Mutations in a minibinder against a DUF4258 domain-containing protein

The target is a DUF4258 domain-containing protein, with this sequence: MPDYSSKINRFLTEDSFIISNHARTRMFERRVSTAGIIKLLMKGEIIEEYPDDEPCPSVLMLGYIYDQPYHLVTGICEDHLRIITVYLPDELHWINPKIRRKNNDS

The starting binder has this sequence: NMTLAEQAKQNVRQLRIFVTEQLEKARQSGSIPEEQIEAAEAALEALYQEAEAEEDAKKINRILQRIFQIFFNAFLGQ

Modelled complex:
């Protein structure tokens, strides 16, 4: 099994990450600083994996800033991390911040 | 096909568009004093030029982070 957590920690330590423009827009809207993103990367938990994502495999991480839950989607490329988006999980799509609803009517 | 440096420069150009739009909205609404907007614009312009001249992707990304921090602080550090 790929050790995504090890790769995240290594690339963060090496300062090998890129925050996408979409993620920066979401950071501004949600008042999440770059330090907040780093905290989510360091202390967050991987709750879903998307190994077939292009251009790189990605993971969904759950972390907390001032007791607020945040979801962070991070691409794990061969030589860097790519921060794709950040948002707060909502109750329409999530039973709790970690568990996605399975039977939502749409 | 783009190198990391070229990608970082493109990200700076795209961020510049977004930042310019937000600062103009703040100017029109009066939510940020004009003097503070002008100070941010001057600092940001220097950084945009620095990023275009830089060839090292890590340095370009650090400049991008400084751009975002100045922008972010203009709205939160009031």
């Amino acid at each position: 099994m790929p050790d995504y957590s090890s790769k995240i920690n290594r690339f963060l330590t090496e300062d090998s990450f890129i925050i996408s423009n979409h993620a920066r827009t979401r950071m501004f809207e949600r008042r999440v600083s770059t330090a907040g993103i780093i905290k989510l990367l360091m202390k967050g938990e991987i709750i879903e994996e998307y190994p077939d994502d292009e251009p790189c495999p990605s993971v969904l991480m759950l972390g907390y800033i001032y007791d607020q839950p945040y979801h962070l989607v991070t691409g794990i490329c061969e030589d860097h991390l790519r921060i794709i988006t950040v948002y707060l999980p909502d109750e329409l799509h999530w039973i709790n911040p970690k568990i996605r609803r399975k039977n939502n009517d749409s | 096909n783009m190198t990391l440096a070229e990608q970082a420069k493109q990200n700076v150009r795209q961020l510049r568009i977004f930042v310019t739009e937000q600062l103009e909205k703040a100017r029109q609404s009066g939510s940020i004093p004009e003097e503070q907007i002008e100070a941010a614009e001057a600092a940001l312009e220097a950084l945009y030029q620095e990023a275009e001249a830089e060839e090292d992707a890590k340095k370009i990304n650090r400049i991008l982070q400084r751009i975002f921090q100045i922008f972010f602080n203009a709205f939160l550090g009031q």

All structures and binding effects described here are model predictions, and experiments might show something different.

Round 1 makes F71W in the binder's third helix, and the predicted effect is negative. The original phenylalanine rests against target F28, one aromatic ring on another. With tryptophan, the binder cannot be placed reliably on the target, so there are no new contacts to compare. The double ring may be too bulky for a space that suits a single ring. The starting design remains the parent, the best design so far and the one on which the next mutation is made.

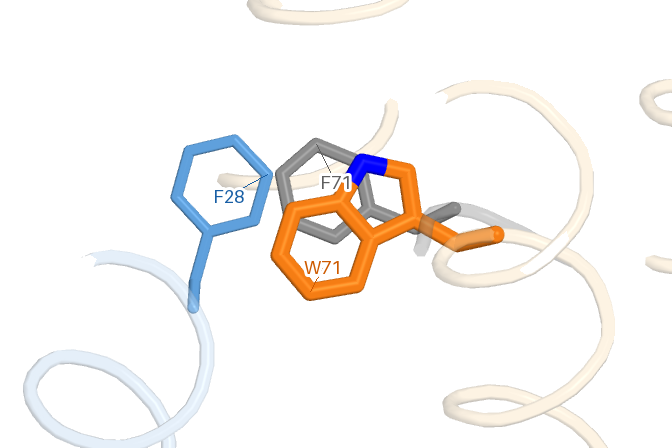
F71W is shown beside target F28, with the old side chain in gray, the new one in orange and the target in blue. In every panel, a dashed line is a polar contact in that particular model; some don't hold up in repeat predictions, and the text doesn't count them.

In round 2, Q7E in the first helix has a strongly positive predicted effect. The glutamine forms a hydrogen bond with R82, on a strand of the target, and glutamate turns that link into a salt bridge. The two side chains have nearly the same size and shape, so the gain probably comes from placing a negative charge next to the positive arginine. The Q7E variant becomes the parent.

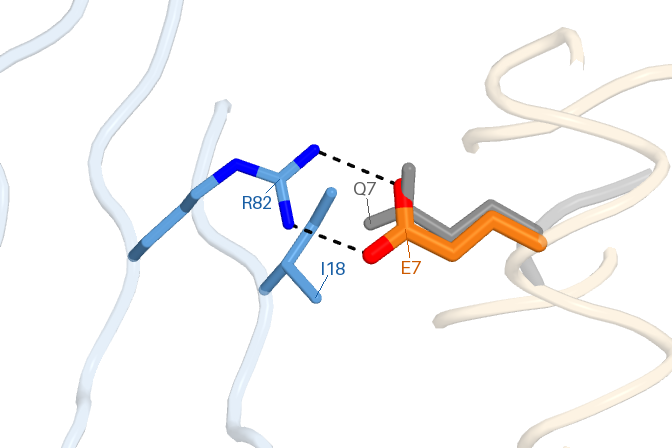
Q7E is shown with target I18 and R82.

Round 3 tries L15Y, also in the first helix, with a neutral predicted effect. Leucine lies against target R24, and the larger tyrosine keeps that contact while reaching target N21 as well. Meanwhile, binder Q14 loses its hydrogen bond to N21. The gain and the loss may offset each other, which is a reason to check the neighbors of any mutated residue. The parent keeps L15.

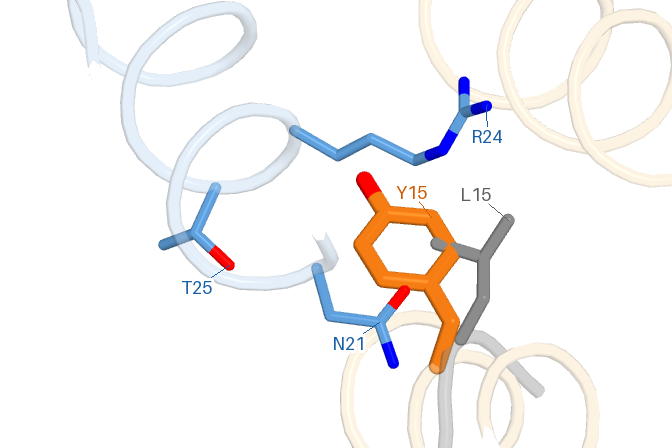
L15Y appears alongside target N21, R24 and T25.

For N61K in the third helix, the mutation of round 4, the predicted effect is strongly negative. Asparagine only grazes target I18, and the lysine variant yields no trustworthy arrangement of the complex. Losing so faint a contact hardly accounts for the drop. One possibility is that a long, positive side chain is poorly tolerated near a surface that already carries target R24. N61 stays.

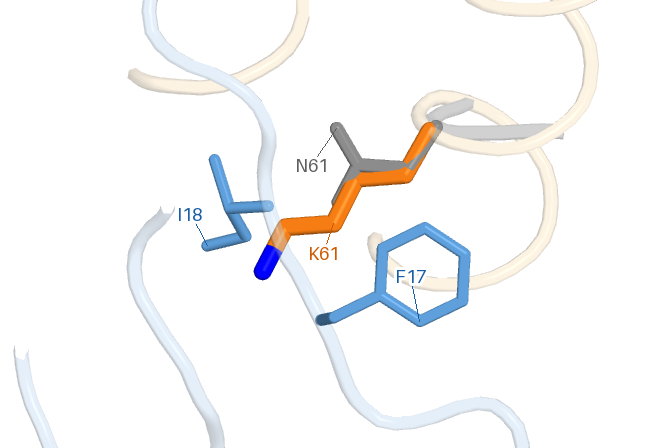
N61K is shown near target F17 and I18, with the variant laid onto the parent's pose.

Round 5 introduces L76F toward the end of the third helix, and here the predicted effect is positive. Leucine touches only R31, in a target loop, whereas phenylalanine touches both R31 and F28 on the adjoining target helix. A flat ring can lie against an arginine as well as another ring, so spanning the two may help in this parent, though that need not make a ring essential. L76F is carried forward with Q7E.

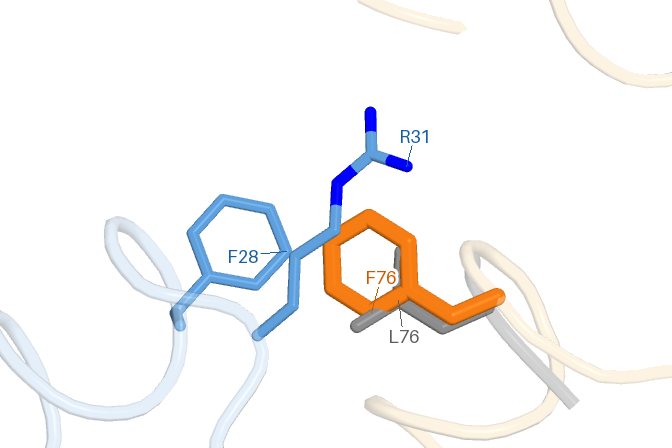
L76F is drawn with target F28 and R31.

Round 6 returns to binder position 61 with N61E, whose predicted effect is neutral. In place of asparagine's glancing contact, glutamate settles against target I18, hydrogen bonds to the backbone of target I19 and forms a salt bridge with target R24. Binder F68 also gains a contact with target F28. These additions bring no net benefit, perhaps because pulling a charged group out of water costs as much as they return. The contrast with lysine does fit the idea that this site disfavors positive charge. The parent is unchanged.

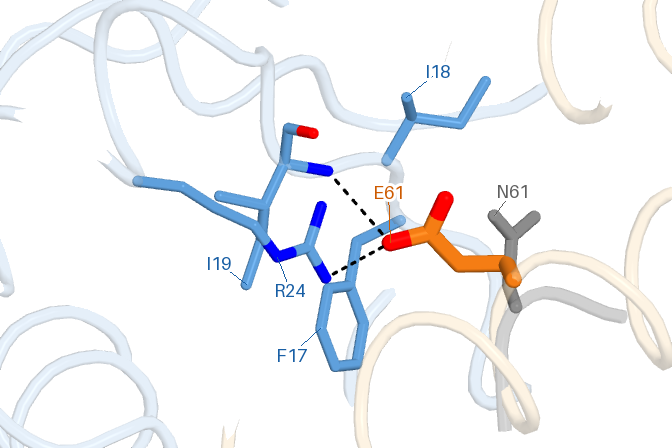
N61E is shown among target F17, I18, I19 and R24.

The predicted effect of A8L, made in the first helix in round 7, is positive. Alanine has no consistent contact with the target, and leucine just brushes target I18. More happens around it: binder L4 now leans on I18, and binder N61 hydrogen bonds to the backbone of target F17. In exchange, binder N11 loses a hydrogen bond to target N21, and binder K58 loses those to target S16 and the backbone of target E14. The benefit may come from the binder resettling against the target strand, more than from leucine's own light touch. A8L joins Q7E and L76F in the parent.

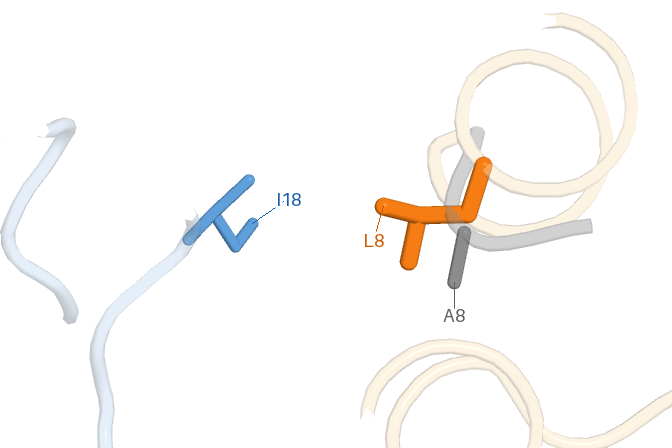
A8L is shown next to target I18.

Round 8 tests F72I in the third helix and gives a negative predicted effect. Phenylalanine covers the target loop formed by R31, V32 and S33. Isoleucine gives up that loop and touches target F28 instead, while binder L8 makes fuller contact with target I18. A shorter, branched side chain probably cannot span the loop as a broad ring does, and the new contacts do not appear to compensate. F72 is retained.

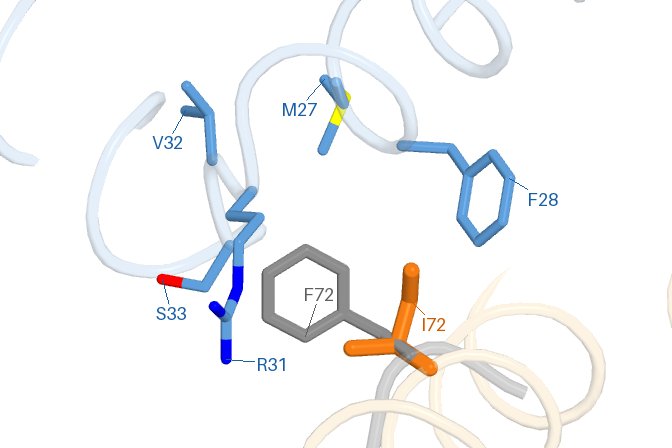
F72I is drawn with target M27, F28, R31, V32 and S33.

With F76Y in round 9, the predicted effect is neutral. Tyrosine preserves the ring's contacts with target F28 and R31 and adds a hydrogen bond to the F28 backbone. Elsewhere, binder L8 closes up against target I18, and binder F68 meets target F28. A new hydrogen bond often just replaces one made to water, which may be why the hydroxyl adds so little. The parent keeps F76.

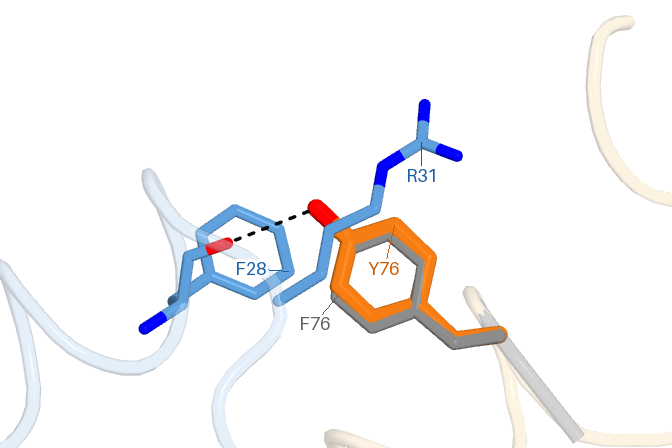
F76Y appears beside target F28 and R31.

Round 10 makes F72Y, and the predicted effect is again neutral. Like phenylalanine, tyrosine lies across target R31, V32 and S33, and it also hydrogen bonds to the R31 backbone. Taken with the isoleucine result, this suggests that an aromatic ring over the loop is what counts at binder position 72, and that a hydroxyl is optional. The mutation is not adopted.

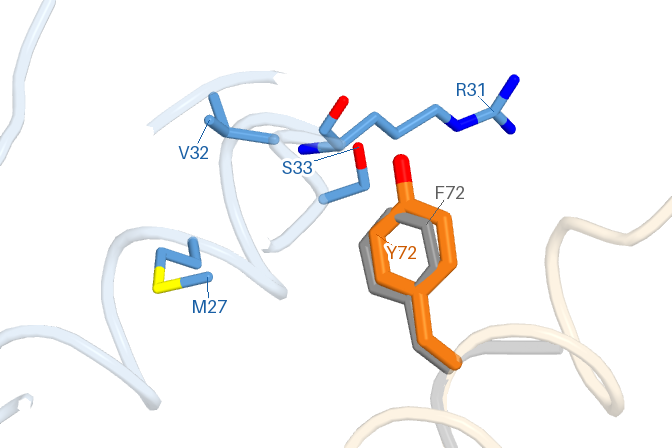
F72Y is shown with target M27, R31, V32 and S33.

Round 11 changes the binder's C-terminal residue with Q78I, to no appreciable predicted effect. This position lies in the tail beyond the third helix, and neither glutamine nor isoleucine holds a lasting contact with the target. A more hydrophobic side chain presumably offers little when it has no surface to bury itself against. Q78 stays.

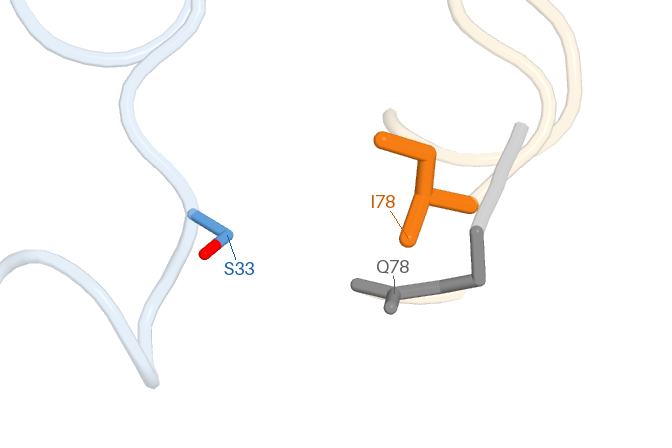
Q78I is drawn with target S33.

In round 12, Q22R in the first helix comes out neutral in its predicted effect. Glutamine sits against target F28, and arginine does the same. Both can present methylene groups and a flat end to an aromatic ring, and arginine gains no salt bridge, so the two seem to do the same job here. The parent retains Q22.

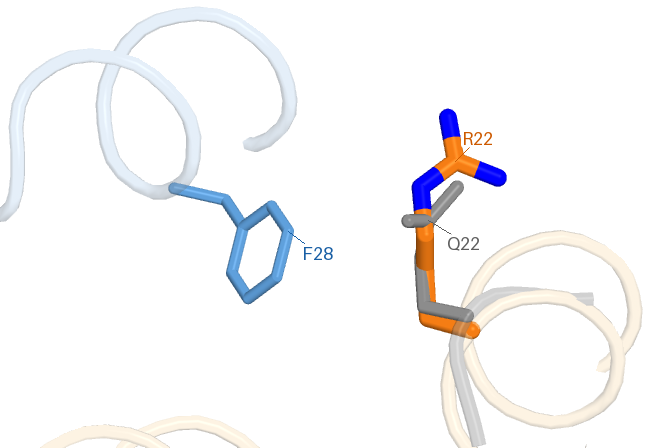
Q22R is shown beside target F28.

Round 13 makes F76S, and its predicted effect is neutral. Phenylalanine contacts target F28 and R31, while the small, polar serine keeps only a faint touch on R31. The contacts do not explain why this costs so little when phenylalanine outranks leucine in round 5. The parent has acquired A8L since then, so the comparisons have different backgrounds, but the ring cannot be called necessary at this position. F76 remains in the parent.

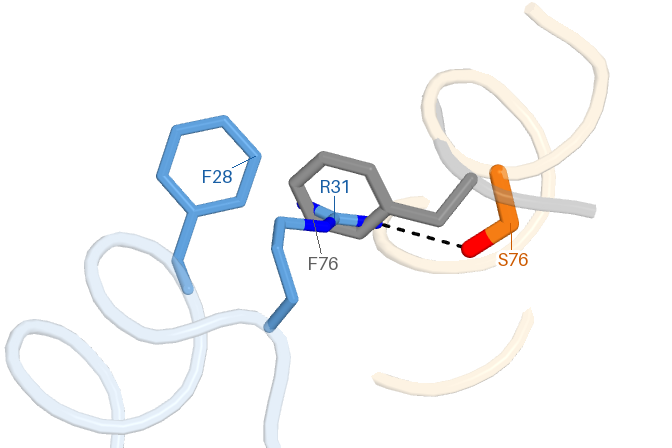
F76S appears with target F28 and R31.

A negative predicted effect follows from N61L in round 14. In the current parent, asparagine hydrogen bonds to the backbone of target F17. Leucine, whose side chain cannot make that bond, rests on target I18 instead, and binder L4 loses its own contact with I18. With glutamate tolerated and lysine strongly disfavored in earlier parents, the position seems to suit a polar side chain that can pair with the target backbone without bringing a positive charge. N61 is kept.

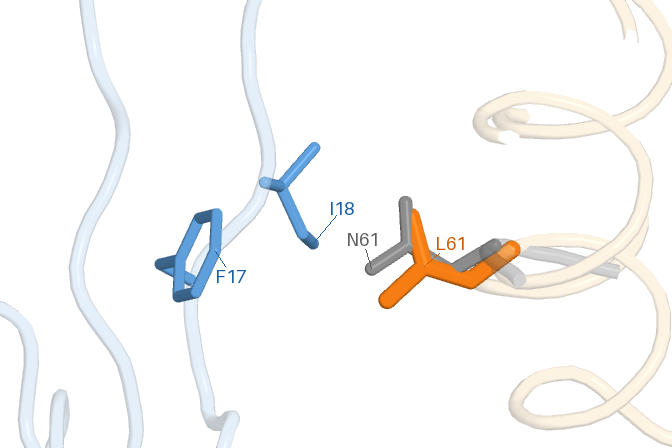
N61L is shown near target F17 and I18.

Round 15 shortens a first-helix side chain with Q14N, and the predicted effect is neutral. Glutamine hydrogen bonds to target N21, whereas asparagine, with the same amide on a stalk one carbon shorter, scarcely reaches it. That bond appears to contribute little, which also fits its loss without a net penalty in round 3. The parent stays as it is.

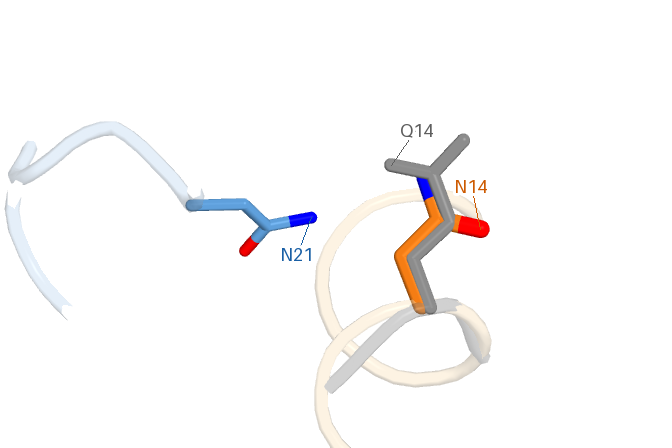
Q14N is drawn next to target N21.

In round 16, the predicted effect of L8K is strongly negative. Leucine only skims target I18, while lysine lies against it and hydrogen bonds to the backbone of target F17, so the contacts alone do not explain the result. Lysine may pay heavily for bringing its charge into a partly buried, hydrophobic spot with no acidic partner. Lysine at binder position 61, near the same target strand, fares similarly. L8 is retained.

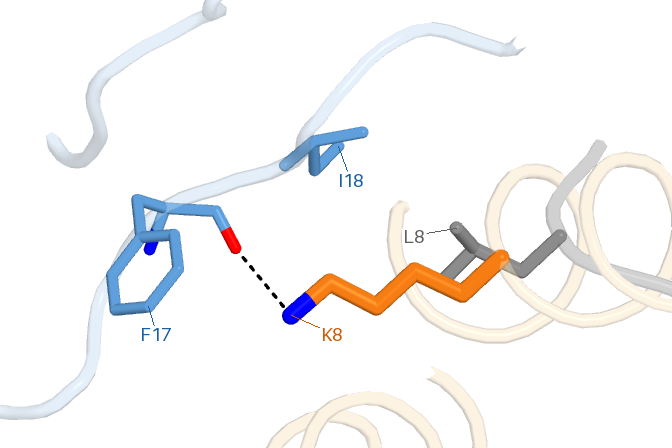
L8K is shown with target F17 and I18.

The best design overall carries Q7E, A8L and L76F, and their combined predicted effect relative to the start is strongly positive. Its sequence is: NMTLAEELKQNVRQLRIFVTEQLEKARQSGSIPEEQIEAAEAALEALYQEAEAEEDAKKINRILQRIFQIFFNAFFGQ

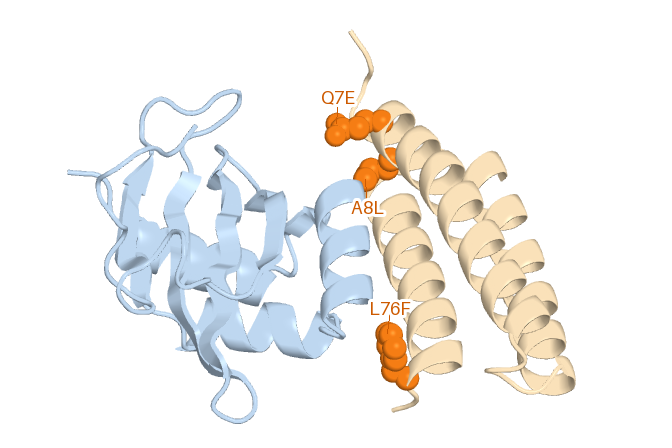
The whole final complex is shown with the target in pale blue, the binder in pale orange and the side chains of Q7E, A8L and L76F as orange spheres.

Along the target's strands, the predictions favor an acidic residue at binder position 7 to pair with target R82, the largest single gain in the series. They favor leucine over alanine or lysine at position 8, near target I18, where binder L4 also makes contact. At position 61 they favor a polar partner for the target backbone: asparagine serves, glutamate does about as well in the parent where it is tried, and leucine does worse. Lysine at either 8 or 61 is the clearest thing to avoid.

Over the target's helix and loop, the favored design presents a largely aromatic face. Binder F18, F71, F75 and F76 gather around target F28, while binder L15, L64 and F68 lie against target R24, although several of these positions are never varied. The predictions prefer phenylalanine to tryptophan at 71, and phenylalanine or tyrosine to isoleucine at 72, where the ring covers target R31, V32 and S33. Position 76 is more permissive, with phenylalanine ahead of leucine but tyrosine and serine about level with it.

The substitutions tried at binder positions 14, 15, 22 and 78 make little predicted difference, and an extra hydrogen bond is no assurance of a gain. What the predictions favor is a negative charge facing target R82, hydrophobic contact and no lysine beside target I18, and rings of fitting size against target F28 and the loop that follows it.